The target is a DUF6527 family protein from Gammaproteobacteria.

Target sequence: MSAFVAISPVLASASEGSVAFFCKGCDAPHIIHVGQGSGERWSFNGNYERPTFSPSVLVTWSPGRVCHSFIADGRIQYLDDSFHEIAGQTVDLARWAENWEAW

Starting nanobody, numbered sequentially along the chain: EVQLVESGGGLVQPGGSLRLSCAASGGTFDGSRMGWFRQAPGKEREFVAAIMWENGFAAYADSVKGRFTISADNSKNTAYLQMNSLKPEDTAVYYCAKKDIFRRRDWGQGTLVTVSS

Backbone model:
Amino acid sequence: MSAFVAISPVLASASEGSVAFFCKGCDAPHIIHVGQGSGERWSFNGNYERPTFSPSVLVTWSPGRVCHSFIADGRIQYLDDSFHEIAGQTVDLARWAENWEAW
Amino acid sequence: EVQLVESGGGLVQPGGSLRLSCAASGGTFDGSRMGWFRQAPGKEREFVAAIMWENGFAAYADSVKGRFTISADNSKNTAYLQMNSLKPEDTAVYYCAKKDIFRRRDWGQGTLVTVSS
């Protein structure tokens, strides 16, 4: 069963070995694979309130359209190659439920 | 231009089930979310459920968790809402919606669900 379940104000669980945060730049969740398994894996500091993931997160929506960020201590730093308006900024991670449900 | 057409609403007794459909045409689906909202008479429209088109991950409003299931059939460009264990408070017009990574949103016309004895 594929479901997002909020596990903190800023994170949701996804499938086993994965968590998600809500990216306000993309107006969409980004899923991070942590722990053991196939494919790319990220380290996670285990702090669900103020997460740190390593290395950077790169999401590709289409050729030349990416969202690239670092997530540390509950904040997200968007790199300049991100396609959206908040590229280059560092902001607090968005609250999950509020942003998932707002349309 | 994106068009969303809901179907499947109707009258059902408490404890019953209905399945709503939302057929989508036009636009792109990569990165999109498909969702269901509802509006009861005299109330504001409220979120019910949404699903990420690309990977099928979904989340629900607390009031419907365990009773409703959203799904998508990418081959038919259609999202579904399976509603089980219906209660009188589920009575509302249900709207399908789509939202993409550019914050563009589209709404269907709505389909009425009435849960009554």

All structures and binding changes here come from computer prediction, not from experiment.

The first step combines A58Q, I101V and R103Q, and is predicted to weaken binding sharply. In the starting design, which is the template, CDR2's Ala58 forms backbone hydrogen bonds with the target's Ser2 and Phe4. In CDR3, Ile101 rests against target Trp61 and Phe83, while Arg103 bonds to the backbone of target Lys24 and lies against Asp27. The variant has no reliable placement. Losing hydrophobic bulk or a positive charge could each be costly, but the effects cannot be separated.

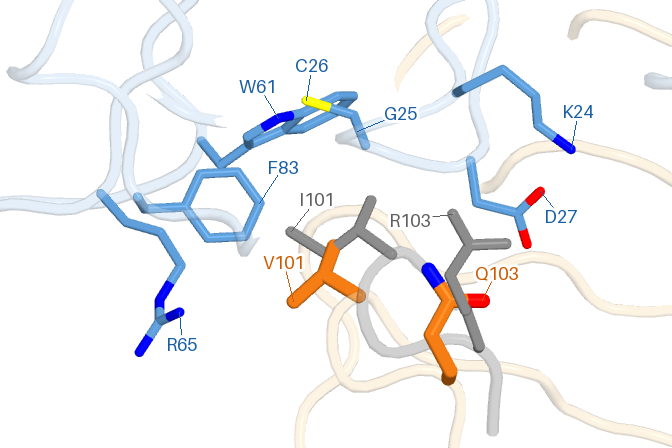
I101V and R103Q near target Lys24, Asp27, Trp61 and Phe83, with old side chains gray, new ones orange and target residues blue. Here and below, any dashes link polar atoms that lie close in one sampled model; the text follows the consensus of the predictions, so the two can differ.

With G56E and F102V, the modelled interface deteriorates severely, leaving no dependable binding geometry. Gly56 in CDR2 only grazes target Ser2, and Phe102 in CDR3 lies against target Arg65. Valine lacks the aromatic face that suits an arginine, and glutamate may restrict a loop that needs glycine's flexibility.

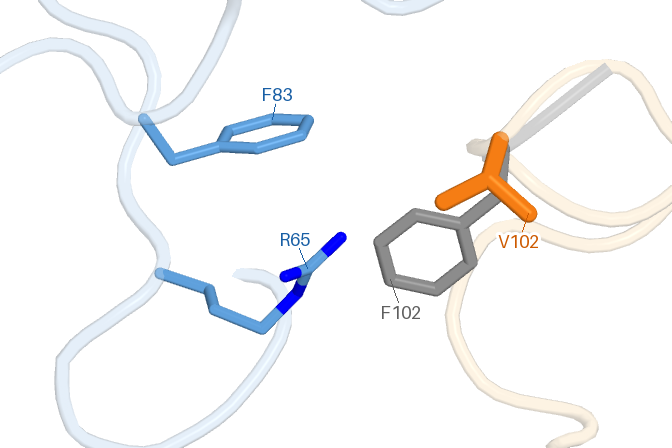
F102V beside target Arg65 and Phe83.

N55Y, made alone, is expected to reduce affinity greatly. Asn55 in CDR2 just brushes target Ile31, and the tyrosine variant finds no convincing position. So slight an original contact does not explain the loss.

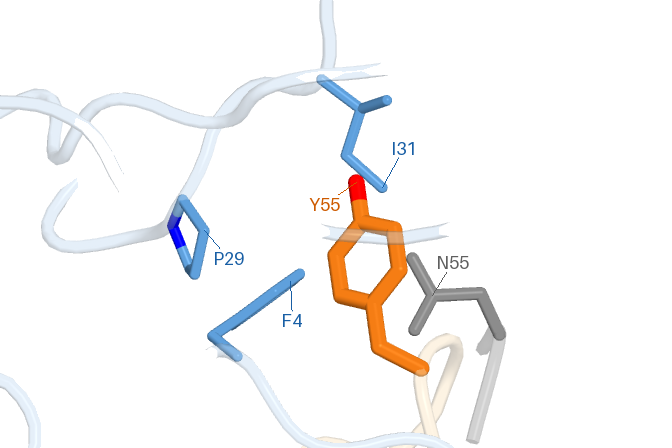
N55Y with target Phe4, Pro29 and Ile31.

The next step, R33L with A97I and R105T, is predicted to weaken binding drastically. Arg33 in CDR1 forms a salt bridge with target Asp27, bonds to the Trp100 backbone and lies among Phe22, Trp100 and Trp103. CDR3's Ala97 and Arg105 also touch target Trp103. No clear complex emerges. Leucine cannot supply arginine's polar bonds, though disturbed packing around Trp103 may matter too.

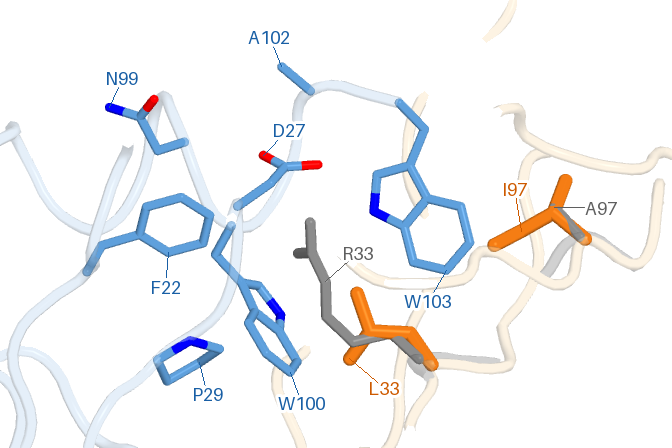
R33L and A97I overlaid on the template's pose, near target Phe22, Asp27, Trp100 and Trp103.

Pairing F57S with F102D is expected to lower affinity steeply. Phe57 in CDR2 covers a broad target patch made of Ser2, Ala3, Phe4, Ala14, Ser15 and Ile31, which serine is too small to span. Aspartate at 102 could in principle pair with target Arg65, but the variant, lacking both rings, does not dock convincingly.

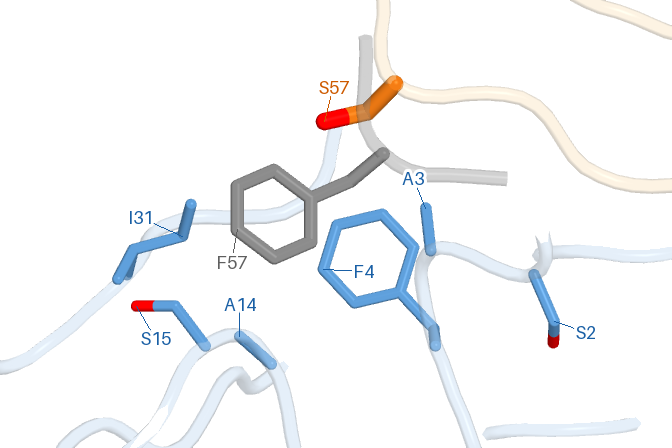
F57S against target Ser2, Ala3, Phe4, Ala14, Ser15 and Ile31.

The modelled interface also deteriorates badly with N55L and A58S, and its arrangement becomes uncertain. Asn55 has little contact to lose, and serine could in principle keep Ala58's backbone bonds to target Ser2 and Phe4. The contacts offer no clear cause.

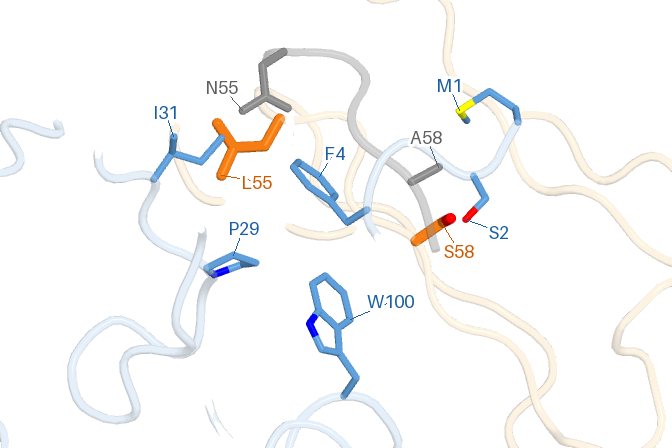
A58S and N55L near target Ser2, Phe4, Pro29 and Ile31.

Together, R33Q, K98A and R105E are predicted to weaken binding greatly, with no trustworthy fit. Glutamine at 33 can hydrogen bond but cannot form the salt bridge to target Asp27. In CDR3, Lys98 skims target Trp103 and Arg105 lies against it. All these mutations remove positive charge, plausibly a poor match for a site bearing Asp27 and Glu101.

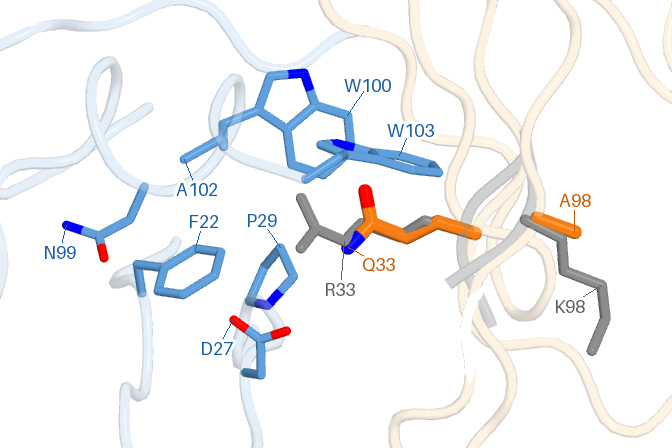
R33Q and K98A overlaid on the template's pose, near target Asp27, Trp100 and Trp103.

A large drop in affinity is expected from E54D with A97Y. Glu54 in CDR2 hardly reaches target Trp61, whereas Ala97 sits directly against target Trp103. The variant's placement is unresolved, but a tyrosine in alanine's space could well crowd that tryptophan.

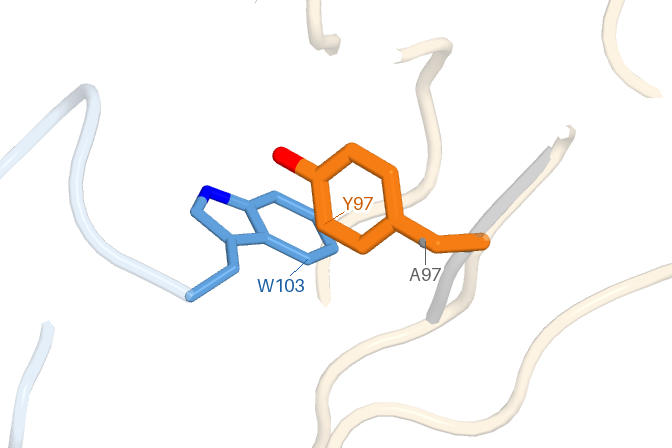
A97Y overlaid on the template's pose, beside target Trp103.

M34I with N55F makes the modelled interface deteriorate sharply. Met34 in CDR1 and Asn55 make only glancing contact with target Trp103 and Ile31, respectively. The variant yields no credible complex, and the old contacts do not say why.

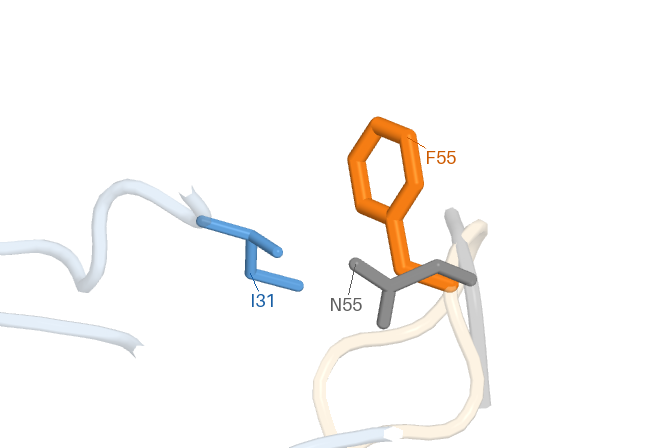
N55F overlaid on the template's pose, beside target Ile31.

Combining G31D, K98G and F102I is predicted to weaken binding severely, again without a settled orientation. CDR1's Gly31 and CDR3's Lys98 are marginal to target Trp61 and Trp103, respectively. Isoleucine keeps position 102 hydrophobic but removes the ring facing target Arg65. The added negative charge or a looser CDR3 could also be responsible.

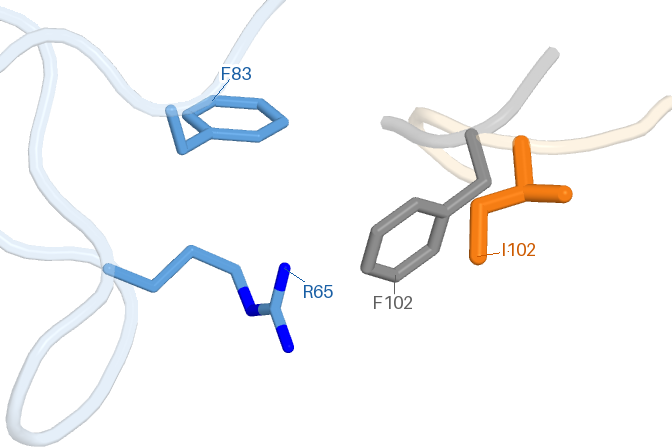
F102I overlaid on the template's pose, near target Arg65 and Phe83.

On its own, M52F is expected to reduce affinity greatly. Met52 in CDR2 fits among target Phe4, Pro29 and Trp100, while the phenylalanine variant cannot be placed with confidence. The space probably suits a flexible chain better than a rigid ring.

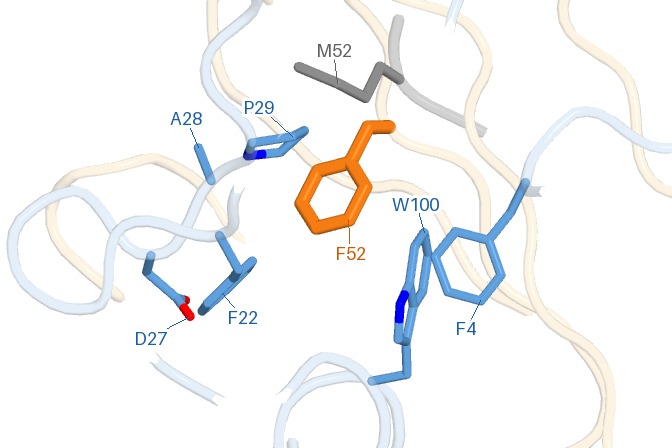
M52F among target Phe4, Pro29 and Trp100.

The single mutation G31N is predicted to strengthen binding. Glycine scarcely reaches target Trp61, but asparagine settles against it, apparently adding useful contact with a small, neutral side chain. This design becomes the template.

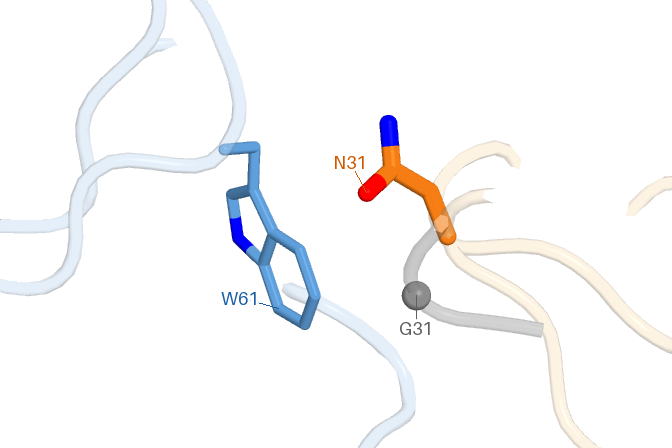
G31N beside target Trp61.

With F57Y and R103K, the modelled interface improves, and both are carried forward. Tyr57 keeps an aromatic ring on the target patch around Phe4 and Ile31, although contact with Ser15 drops out here. Lys103 retains arginine's backbone bonds to target Lys24 and Gly25 and its contact with Asp27, and adds a salt bridge to Glu85. Both mutations preserve the basic chemistry, and this step cannot divide the credit.

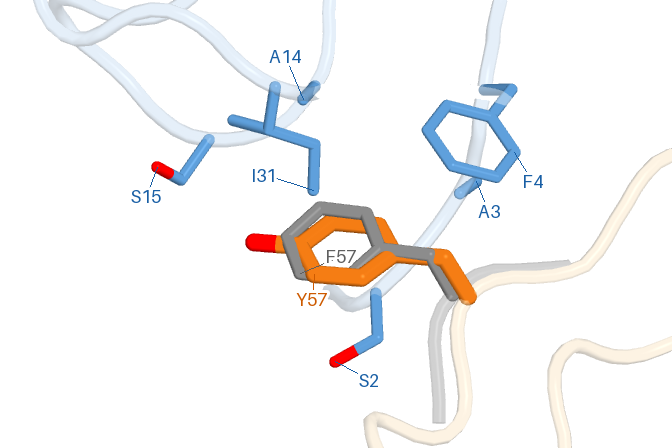
F57Y against target Ser2, Ala3, Phe4, Ala14, Ser15 and Ile31.

N31L with A59M is expected to cut affinity substantially. Leu31 loses asparagine's steady contact with target Trp61. In CDR2, Ala59 touches only target Trp100, whereas Met59 also reaches Phe4, Ala6 and Trp96 and makes a backbone hydrogen bond with Trp100. These extra contacts do not rescue the pair, so the template stays.

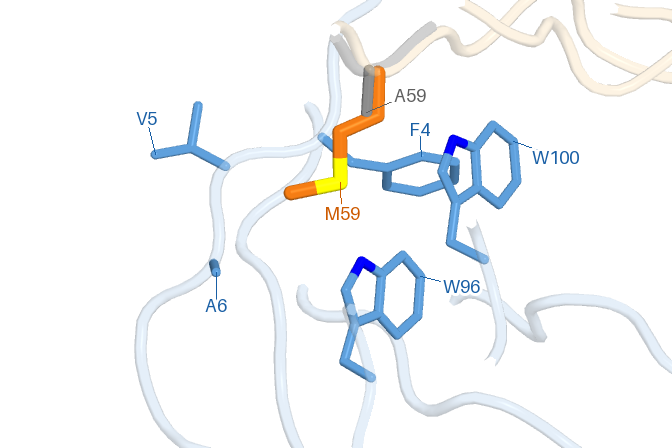
A59M among target Phe4, Ala6, Trp96 and Trp100.

The combination of M34V, E54D and N55Y is predicted to strengthen binding and becomes the new template. Where Asn55 only skirted the target, Tyr55 lies on Pro29 and Ile31 and bonds to the Pro29 backbone. Val34 and Asp54 touch target Trp103 and Trp61 only lightly. Meanwhile, the binder's Met52 trades target Phe4 for Ala28 and Trp61, Arg33 gains a bond to the Asn99 backbone, and Lys99 loses one to Ala102. Tyr55 makes the most visible addition, yet N55Y alone was strongly unfavorable in the starting design. Any benefit therefore seems to depend on the accompanying or earlier mutations.

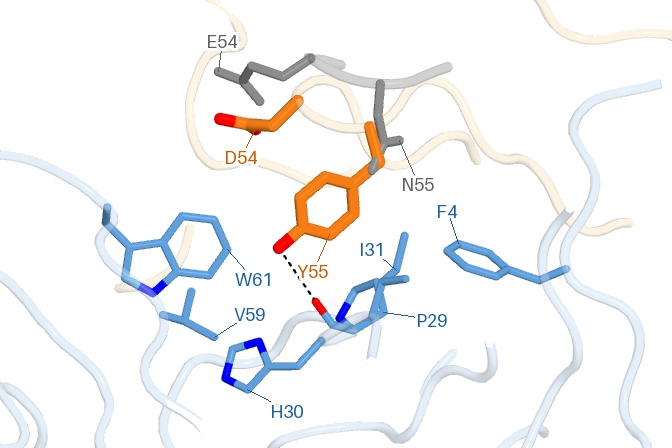
N55Y and E54D near target Pro29, Ile31 and Trp61.

A50P is predicted to weaken binding greatly. Like alanine, proline at this CDR2 position touches target Trp100 and Trp103, but the binder's framework Phe47 loses contact with Trp100. Proline may distort the strand that positions these residues. Ala50 is kept.

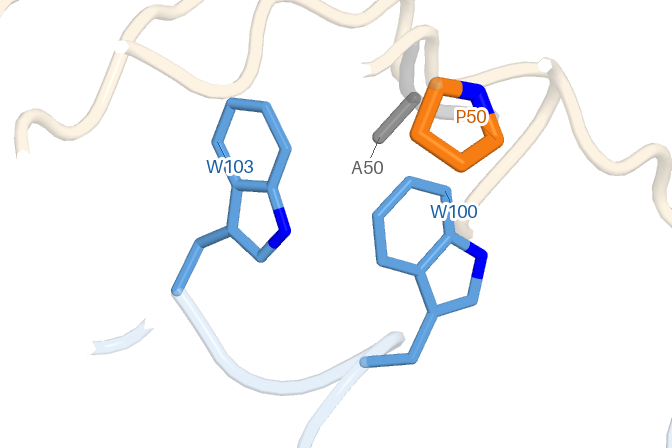
A50P against target Trp100 and Trp103.

Restoring arginine with K103R leaves expected affinity essentially unchanged, and the template keeps lysine. Both residues bond to the target's Lys24 backbone and touch Asp27. Arginine loses the bond to Gly25 but forms a salt bridge to Glu85, which lysine lacks in this template. Either seems adequate, suggesting that F57Y contributed more to their earlier joint gain.

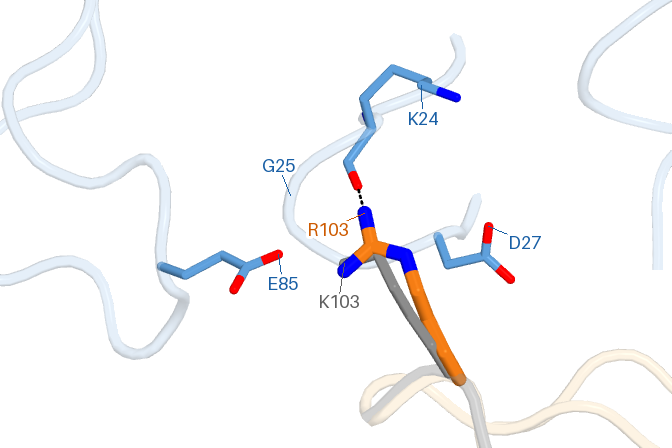
K103R near target Lys24, Gly25, Asp27 and Glu85.

The best design carries G31N, M34V, E54D, N55Y, F57Y and R103K. It is predicted to bind far more strongly than the start, with a confidently modelled interface in which Tyr57 also hydrogen bonds to target Ser15.

Best design: EVQLVESGGGLVQPGGSLRLSCAASGGTFDNSRVGWFRQAPGKEREFVAAIMWDYGYAAYADSVKGRFTISADNSKNTAYLQMNSLKPEDTAVYYCAKKDIFKRRDWGQGTLVTVSS

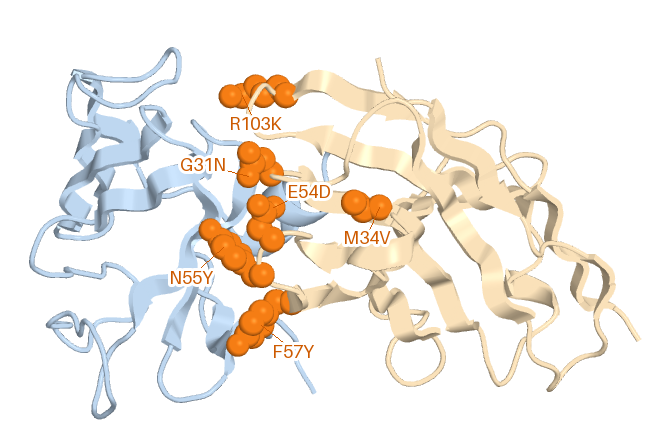
The whole final complex, with the target pale blue, the binder pale orange and side chains that differ from the start as orange spheres.

The predictions favor a binder that surrounds the target's Trp100 and Trp103 and meets its Asp27 with positive charge. The binder's Arg33 and Lys99 serve both roles, supported around the tryptophans by aromatic Phe37 and Phe47, small Ala50, Ala59 and Ala97, and Arg105. CDR2 does best with flexible methionine at 52, an aromatic ring at 57 and Ala58's backbone pairing with target Ser2 and Phe4. Tyrosine at 55 is favored only alongside the other retained mutations. Binder Asn31 and Ile101 cover target Trp61, Phe102 meets Arg65 and Phe83, and position 103 accepts lysine or arginine.

The clearest mutations to avoid are proline at 50 and phenylalanine at 52. The predictions also disfavor variants that remove Arg33, drop the rings at 57 or 102, or enlarge the alanines at 58, 59 or 97, although those changes were only tried in combination.